The target, a nuclear transport factor 2 family protein from Bacteroidota: MTKTEIAKAFSNGEFELTFQYLADNVLWTVVGENYFDCKKAVMNNCEQVSSYFKSVTTNFKMTNMIADNNLVAVCGTAEFIRDDKKANFVSACDVYEFNGNNKLQTITSYCIQEKNRISE

The starting binder, a 116-residue nanobody: QVQLVESGGGLVQPRGSLRLSCAASGFTLSQYGMSWYRQAPGKEREMVSTILASFGLTNYSDSVKGRFTISRDNAKNTVYLHMNSLKPEDTAVYYCNALPSSDIPWGQGTQVTVSS

Predicted structure:
């Protein structure tokens, strides 16, 4: 897979396609929330997120992708629907840095829940 | 030693409220998705609510949706379950644990009893 294919798959919740491309010492930072240090920690969080996605209807839309050398940024939205009602709406930008071996070295996620989509 | 300690249970009247706490020691709670479970007498342990390690995403069983709220305080290494509009059917021992796979031992749980 190319750098952009790997980044898209990860942002789209297709995590298992990307596991072979994680560096052993990968760091995934969710800005303002948490971080996952090493491949095992990243894979564990991916499994939890996948379980959540299976429990609801998820509509992901990519709005922009910018790639330059070893960096890829993927911007988009995710809409989560439970029992035919909107449960959550998230705007996100994920920034991926690849190392010299075409492995994901860092993942930085900026995720914002939109309150005005839940209540006004 | 890795440990989870649940607290905050008690006897409460119907429509009452309680806040349960799950304090973790020996590991960093923030690195895990956390779930609350409950077990009523003679029943299997069932999932009540889940909070992911990140993204602020939560899930609830149909039986508690709209009444219970899960939250976490990573600075205190603690997960909470705010229970409102309690019913006699909510009577159970409540446990927390990590998912999907965890070597973390179950705690003793905390008893919630809603009078009928």
């Amino acid at each position: 897979m190319t750098k952009t294919e790997i980044a898209k798959a990860f942002s789209n919740g297709e995590f298992e396609l990307t596991f072979q491309y994680l560096a052993d010492n990968v760091l995934w930072t969710v800005v303002g929330e948490n971080y996952f240090d090493c491949k095992k920690a990243v894979m564990n969080n991916c499994e939890q997120v996948s379980s959540y996605f299976k429990s609801v209807t998820t509509n992901f839309k990519m709005t922009n992708m910018i790639a330059d050398n070893n960096l890829v940024a993927v911007c988009g939205t995710a809409e989560f629907i439970r029992d035919d009602k909107k449960a959550n709406f998230v705007s996100a930008c994920d920034v991926y840095e690849f190392n010299g071996n075409n492995k994901l070295q860092t993942i930085t996620s900026y995720c914002i829940q939109e309150k005005n989509r839940i209540s006004e | 030693q890795v440990q989870l300690v649940e607290s905050g249970g008690g006897l409460v009247q119907p429509r009452g409220s309680l806040r349960l706490s799950c304090a973790a020691s020996g590991f960093t709670l923030s690195q895990y998705g956390m779930s609350w479970y409950r077990q009523a007498p003679g029943k299997e342990r069932e999932m009540v609510s889940t909070i992911l390690a990140s993204f602020g995403l939560t899930n609830y069983s149909d039986s508690v949706k709209g009444r219970f709220t899960i939250s976490r305080d990573n600075a205190k290494n603690t997960v909470y379950l705010h229970m409102n509009s309690l019913k006699p059917e909510d009577t159970a021992v409540y446990y927390c644990n990590a998912l999907p796979s965890s070597d973390i031992p179950w705690g003793q749980g905390t008893q919630v009893t809603v009078s009928s």

The site on the target took in a helical face (N44, N45, E47, Q48, V49, S51, Y52, S55), strand residues (V30, E33 to F36, N88, C111, Q113) and the loop residues R82 and D83. Every structure and binding effect here was computed, not measured. Residues are numbered straight along each chain, with no antibody scheme.

Each mutant was built on the baseline, the best design up to that point, and its swaps were kept only if it took over that role. The first baseline was the starting nanobody, which the modelling could not place on the target with confidence.

The first mutant paired Q31→L in CDR1 with L52→H in CDR2. Neither old residue had contacts that could be trusted. The predicted effect was a looser hold on the target. The mutant had no dependable pose either, so there was no structural explanation to draw on.

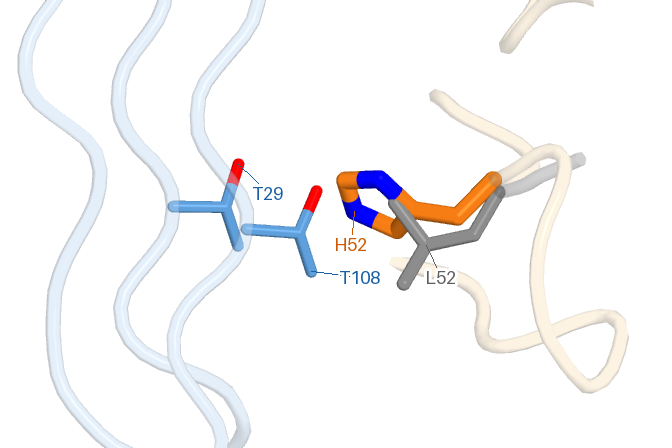
L52→H near target T29 and T108, with the old binder laid onto the new pose; close-ups show old side chains in gray, new ones in orange and target residues in blue. Only one of the repeated predictions is pictured each time, with dashes for its possible hydrogen bonds; the text goes by what most predictions agree on, which may be fewer bonds.

Next came S30→R and Y32→L, two CDR1 positions likewise without known partners. The expected effect on affinity was beneficial, and this became the baseline. A credible pose now appeared: R30 lay against target N34 and Y35 and hydrogen-bonded to N34 through its backbone, while L32 only grazed target Q48. The long arginine may have helped seat the loop along the strand, though either swap could have been responsible.

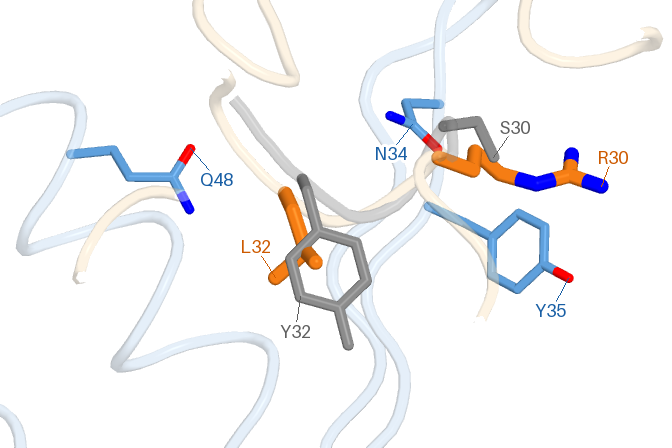
S30→R and Y32→L with target N34, Y35 and Q48.

R30→G removed that arginine from target N34 and Y35, and N59→S shortened a CDR2 residue that hydrogen-bonded to target S55. Introducing the pair lowered the predicted affinity. The pose became uncertain again, perhaps because both replacements had less reach.

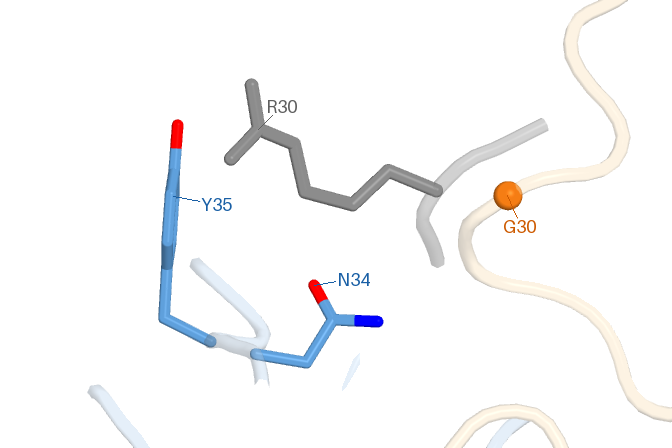
R30→G with target N34 and Y35.

A53→H and T58→I both fell in CDR2. A53 rested on target F36 and made a backbone hydrogen bond to N34; T58 just brushed target Y52 and R82. With these swaps, modelled binding was greatly weakened. No reliable pose remained. A histidine ring may have been too large for the alanine's place, but the isoleucine could also have contributed.

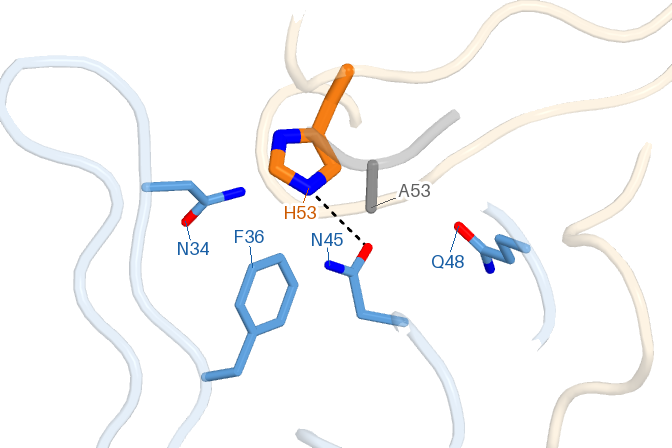
A53→H with target N34, F36, N45 and Q48.

L52→G and A53→P changed neighbours in the same loop. L52 lay against Q48, V49 and Y52 on the target helix, while A53 met the strand at N34 and F36. Predicted affinity came out behind the baseline, and the binder could not be placed reliably. Glycine gave up the leucine's nonpolar surface, and proline has no backbone NH to donate, so either might have unsettled the loop.

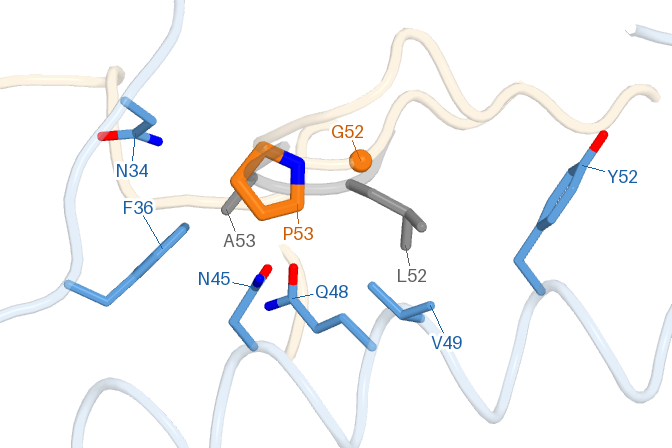
A53→P and L52→G with target N34, F36, N45, Q48, V49 and Y52.

A triple mutant combined A53→Y, S54→F and L99→A. A53 and S54 both touched target F36, S54 hydrogen-bonded to target N45, and the backbone of L99 in CDR3 bonded to target Q48. The computed hold on the target was looser. With no trustworthy pose to inspect, crowding by adjacent aromatic rings was only one possible cause.

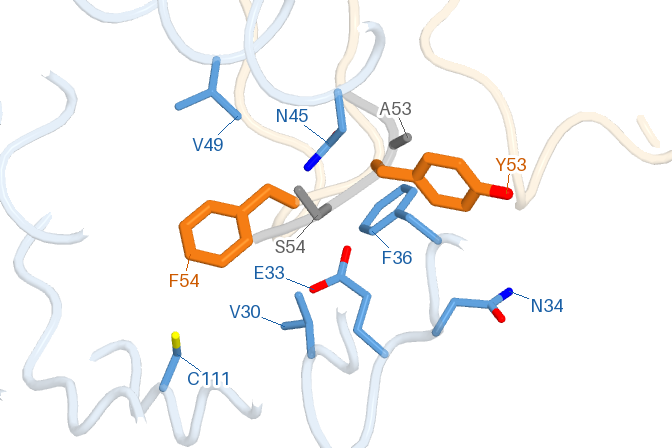
S54→F and A53→Y with target V30, E33, N34, F36, N45, V49 and C111.

A53→Y was also tried with G33→Y and P100→S. A53 still sat on target F36, the backbone of G33 in CDR1 bonded to target Q48, and P100 in CDR3 skimmed target N44, E47 and Q48. The expected effect on affinity was detrimental, and the pose was again unresolved. Tyrosines had replaced very small residues whose backbones met the target, where space was probably tight.

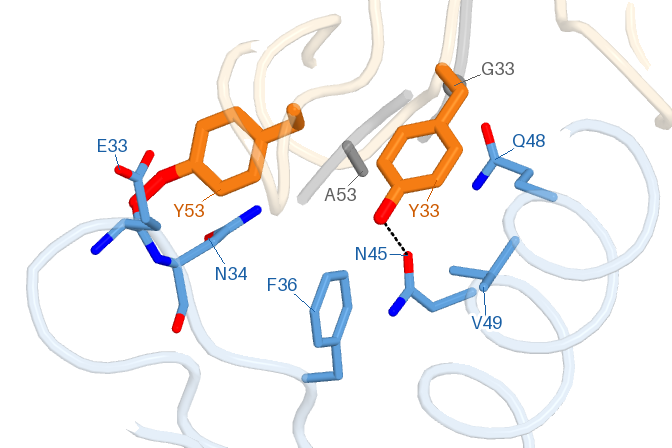
A53→Y and G33→Y with target E33, N34, F36, N45, Q48 and V49.

F55→L came with P100→G. F55 in CDR2 nestled against target W28, V30, V49 and C111, with backbone hydrogen bonds to E33 and Q113; P100 had only its light touch on the helix. Introducing these swaps raised predicted affinity sharply, making a new baseline.

L55 kept the backbone bonds and lay against target E33 and C111, while G100 had no lasting partner. R30 traded its packing on target N34 and Y35 for a hydrogen bond to the E33 backbone, and Q31 lost a bond to target D37. L57 reached target N88, and the T58 backbone bonded to target Y52. The smaller leucine may have let CDR2 settle better, although this mutant could not separate the two swaps.

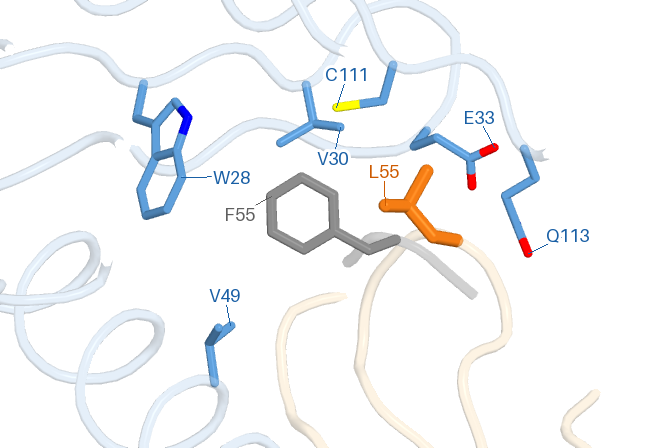
F55→L with target W28, V30, E33, V49, C111 and Q113.

L52→N and N59→T were tested on that design. L52 leaned on target Y52, and N59 hydrogen-bonded to both the side chain and backbone of target S55. When the pair was introduced, predicted binding was severely weakened. The pose was no longer dependable. A polar amide plausibly made a poor partner for the tyrosine ring, and threonine may have fallen short of S55.

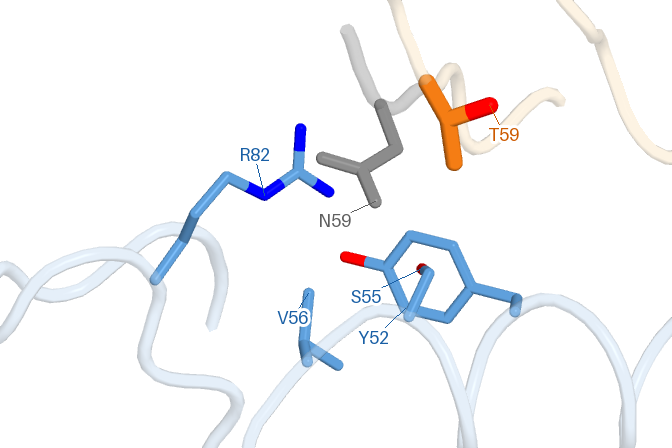
N59→T with target Y52, S55, V56 and R82.

Another mutant spanned all the CDRs with L32→H, L55→M and L99→T. L32 grazed target N44 and Q48, L55 sat against target E33 and C111, and L99 lay on target Q48 and S51. Its computed affinity came out far behind the baseline. It gave no convincing pose, so the loss could not be traced to any one leucine.

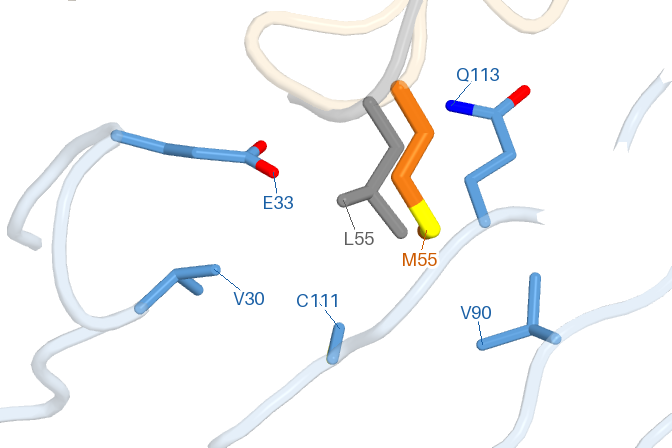
L55→M with target V30, E33, V90, C111 and Q113.

L55→Y was made alone, replacing the leucine that touched target E33 and C111 and bonded through its backbone to E33 and Q113. The predicted hold was much looser. Y55 touched target V49 and C111 and kept the E33 bond, but not the one to Q113. R30 and Q31 returned to their earlier contacts, and T58 lost its bond to target Y52. Much of this resembled the F55 arrangement, suggesting that an aromatic ring here kept the loops from their better fit.

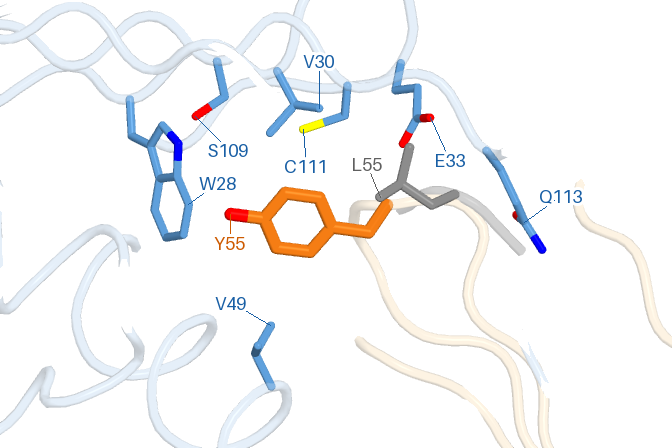
L55→Y with target W28, V30, E33, V49, S109, C111 and Q113.

T58→R changed a residue whose backbone hydrogen-bonded to target Y52. The expected effect on affinity was unfavorable. R58 only brushed that tyrosine, and a new contact between L57 and target F80 evidently did not compensate. The longer side chain may have shifted the backbone out of bonding position.

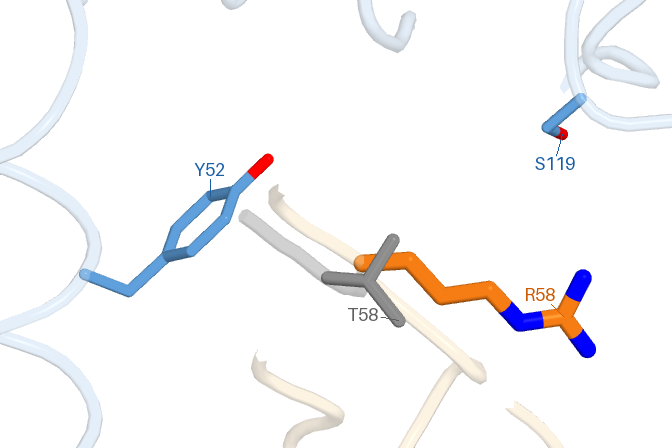
T58→R with target Y52 and S119.

Q31→M and S54→D flanked target F36. Q31 lay on that ring and hydrogen-bonded to the backbone of target Y35, while S54 lightly touched target V30, E33, N34 and F36. Introducing both cut predicted affinity steeply. Both new residues touched F36, but the Y35 bond disappeared, as did the bonds from R30 and L55 to target E33. Methionine could not replace the amide's hydrogen bonding, and aspartate brought negative charge near nonpolar residues and an acidic one. Either could have been costly.

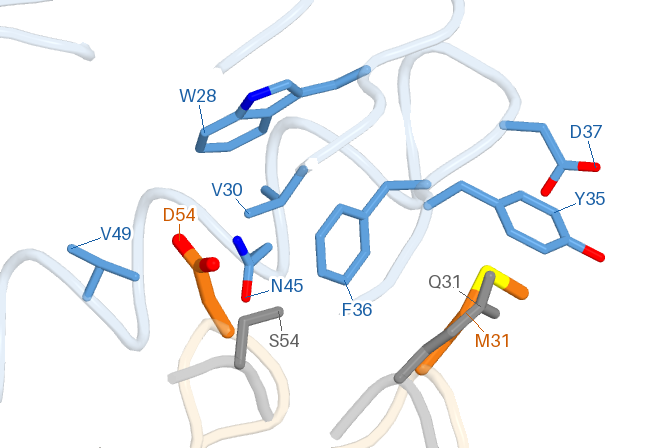
Q31→M and S54→D with target W28, V30, Y35, F36, D37, N45 and V49.

L32→Y restored the starting residue at a position that only skimmed target N44 and Q48. With this single swap, modelled binding was much weaker. Y32 made the same faint contacts, so its own partners did not explain the drop. Elsewhere, R30, A53 and S54 gained packing, but the bonds from R30 to target E33 and from T58 to target Y52 were lost. Position 32 seemed to act indirectly, perhaps by shaping CDR1.

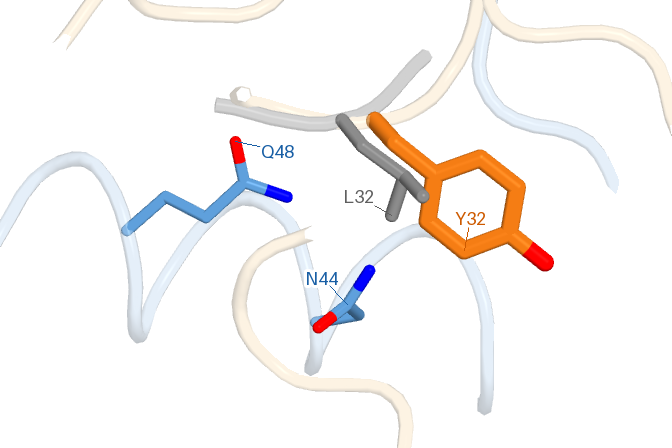
L32→Y with target N44 and Q48.

G33→L added a side chain where the binder's backbone bonded to target Q48. The mutant's predicted affinity trailed the baseline by a wide margin. L33 kept the bond and reached target S51 and Y52, but the whole pose moved. Binder R72 gained a salt bridge to target E33 and L57 met target F80, while R30, Q31 and L55 lost hydrogen bonds to the target strand. As with tyrosine earlier, there was probably too little room.

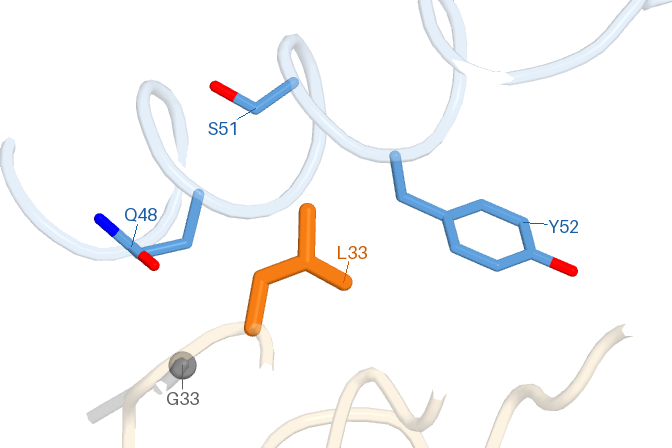
G33→L with target Q48, S51 and Y52.

R30→S and L32→Y, both reversions, were joined by L55→G. R30 bonded to target E33 and N34, L32 grazed the helix, and L55 sat by target E33, C111 and Q113. The computed hold became far looser, with no reliable pose. L32→Y had been damaging by itself, so the cost of trimming the other side chains was unclear.

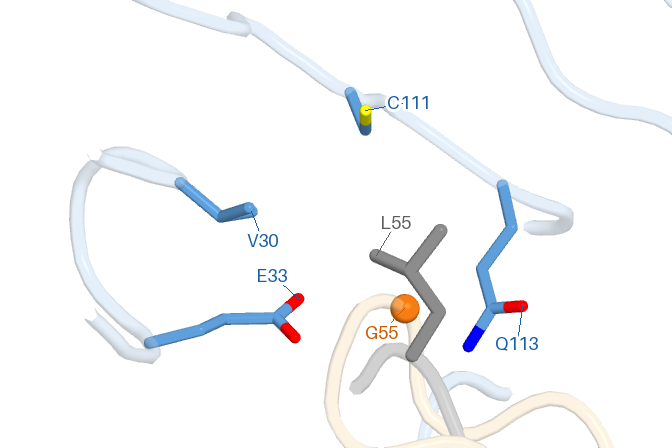
L55→G with target V30, E33, C111 and Q113.

S54→I, N59→M and L99→F arrived together. S54 had its light contacts around target V30 and F36, N59 bonded to target S55, and L99 lay on target Q48 and S51. The expected effect on affinity was favorable, and this became the baseline.

I54 packed against target V30, F36 and V49. M59 exchanged hydrogen bonds for contact with target S51, Y52 and S55, and F99 kept the leucine's partners. R30 and A53 gained packing on the strand, while Q31 lost its Y35 bond and L55 and L57 came off target E33 and N88, respectively. Burying more nonpolar surface was a likely reason for the gain, though no swap could be credited alone.

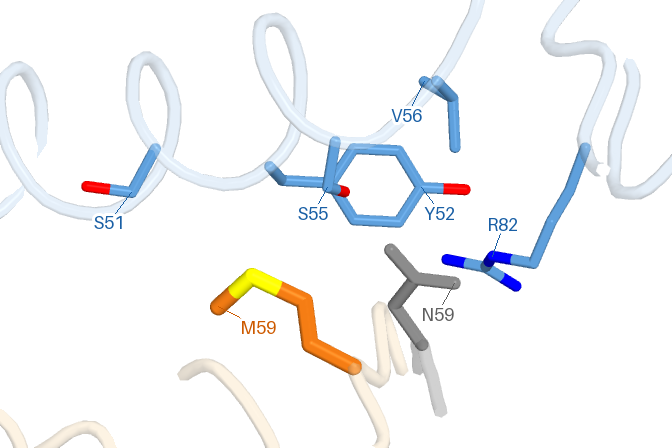
N59→M with target S51, Y52, S55, V56 and R82.

G100→P put the original proline back where glycine had no lasting target contact. Introducing it raised predicted affinity substantially, and it became the baseline. P100 rested on target E47, and the backbones of Q31 and A53 bonded to target Q48, whereas F99 lost its bond there. L55 moved from target C111 back onto E33. Proline probably stiffened CDR3 against the helix. That also suggested F55→L had driven the earlier paired gain, although the surrounding residues had since changed.

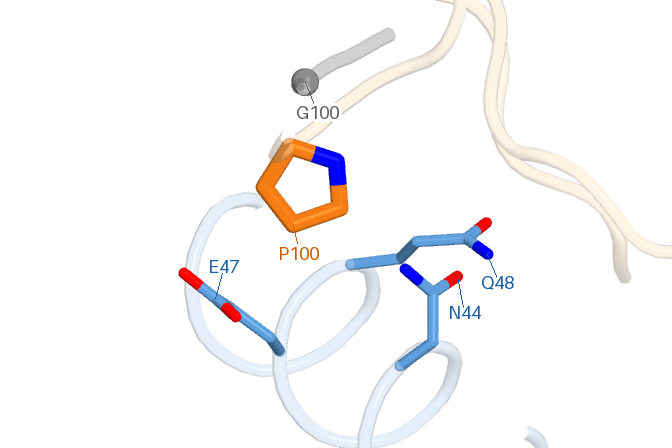
G100→P with target N44, E47 and Q48.

That mutant was the best design overall: QVQLVESGGGLVQPRGSLRLSCAASGFTLRQLGMSWYRQAPGKEREMVSTILAILGLTMYSDSVKGRFTISRDNAKNTVYLHMNSLKPEDTAVYYCNAFPSSDIPWGQGTQVTVSS

It carried S30→R, Y32→L, S54→I, F55→L, N59→M and L99→F. It had a confidently modelled interface and was predicted to bind far better than the start.

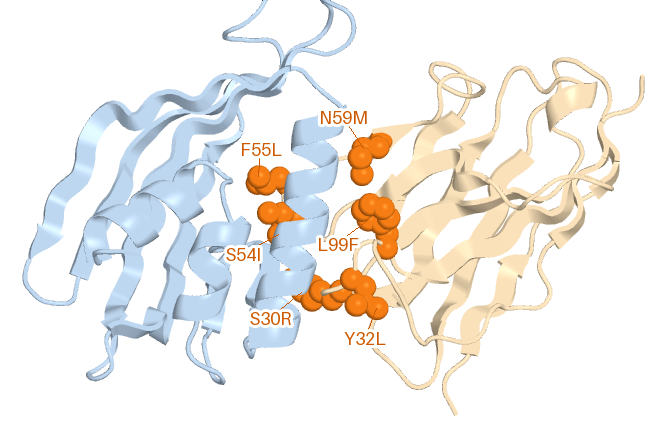
The whole final complex, with the target in pale blue, the binder in pale orange and the side chains that differ from the start as orange spheres.

The predictions favored a binder that bridged the target's strand and helix with backbone hydrogen bonds and well-fitted nonpolar side chains. Along the strand, that meant a long hydrogen-bond donor at binder position 30 for the target E33 backbone, and glutamine at 31 beside target N34 and F36. A branched aliphatic residue at 54 suited the target's V30, F36 and V49 patch, with leucine at 55 presenting its backbone to target E33 and Q113.

On the helix, target Q48 was the hub, bonding to the backbones of binder Q31, G33 and A53. Nonpolar L52, L57 and M59 gathered around target Y52, while F99 and a rigid P100 covered target Q48, S51 and E47. At the edge, the T58 backbone bonded to target R82. Framework K65 formed a salt bridge with target D83, close to the like charge of R82, but was never varied.

Taken one at a time, the predictions argued against tyrosine at binder position 32 or 55, bulk at 33, arginine at 58 and glycine at 100. Less firmly, since these swaps came in groups, they disfavored enlarging A53, making L52 small or polar, and putting an acid at 54. Added contacts were no guarantee of better predicted binding, especially when they came at the expense of hydrogen bonds to the target strand.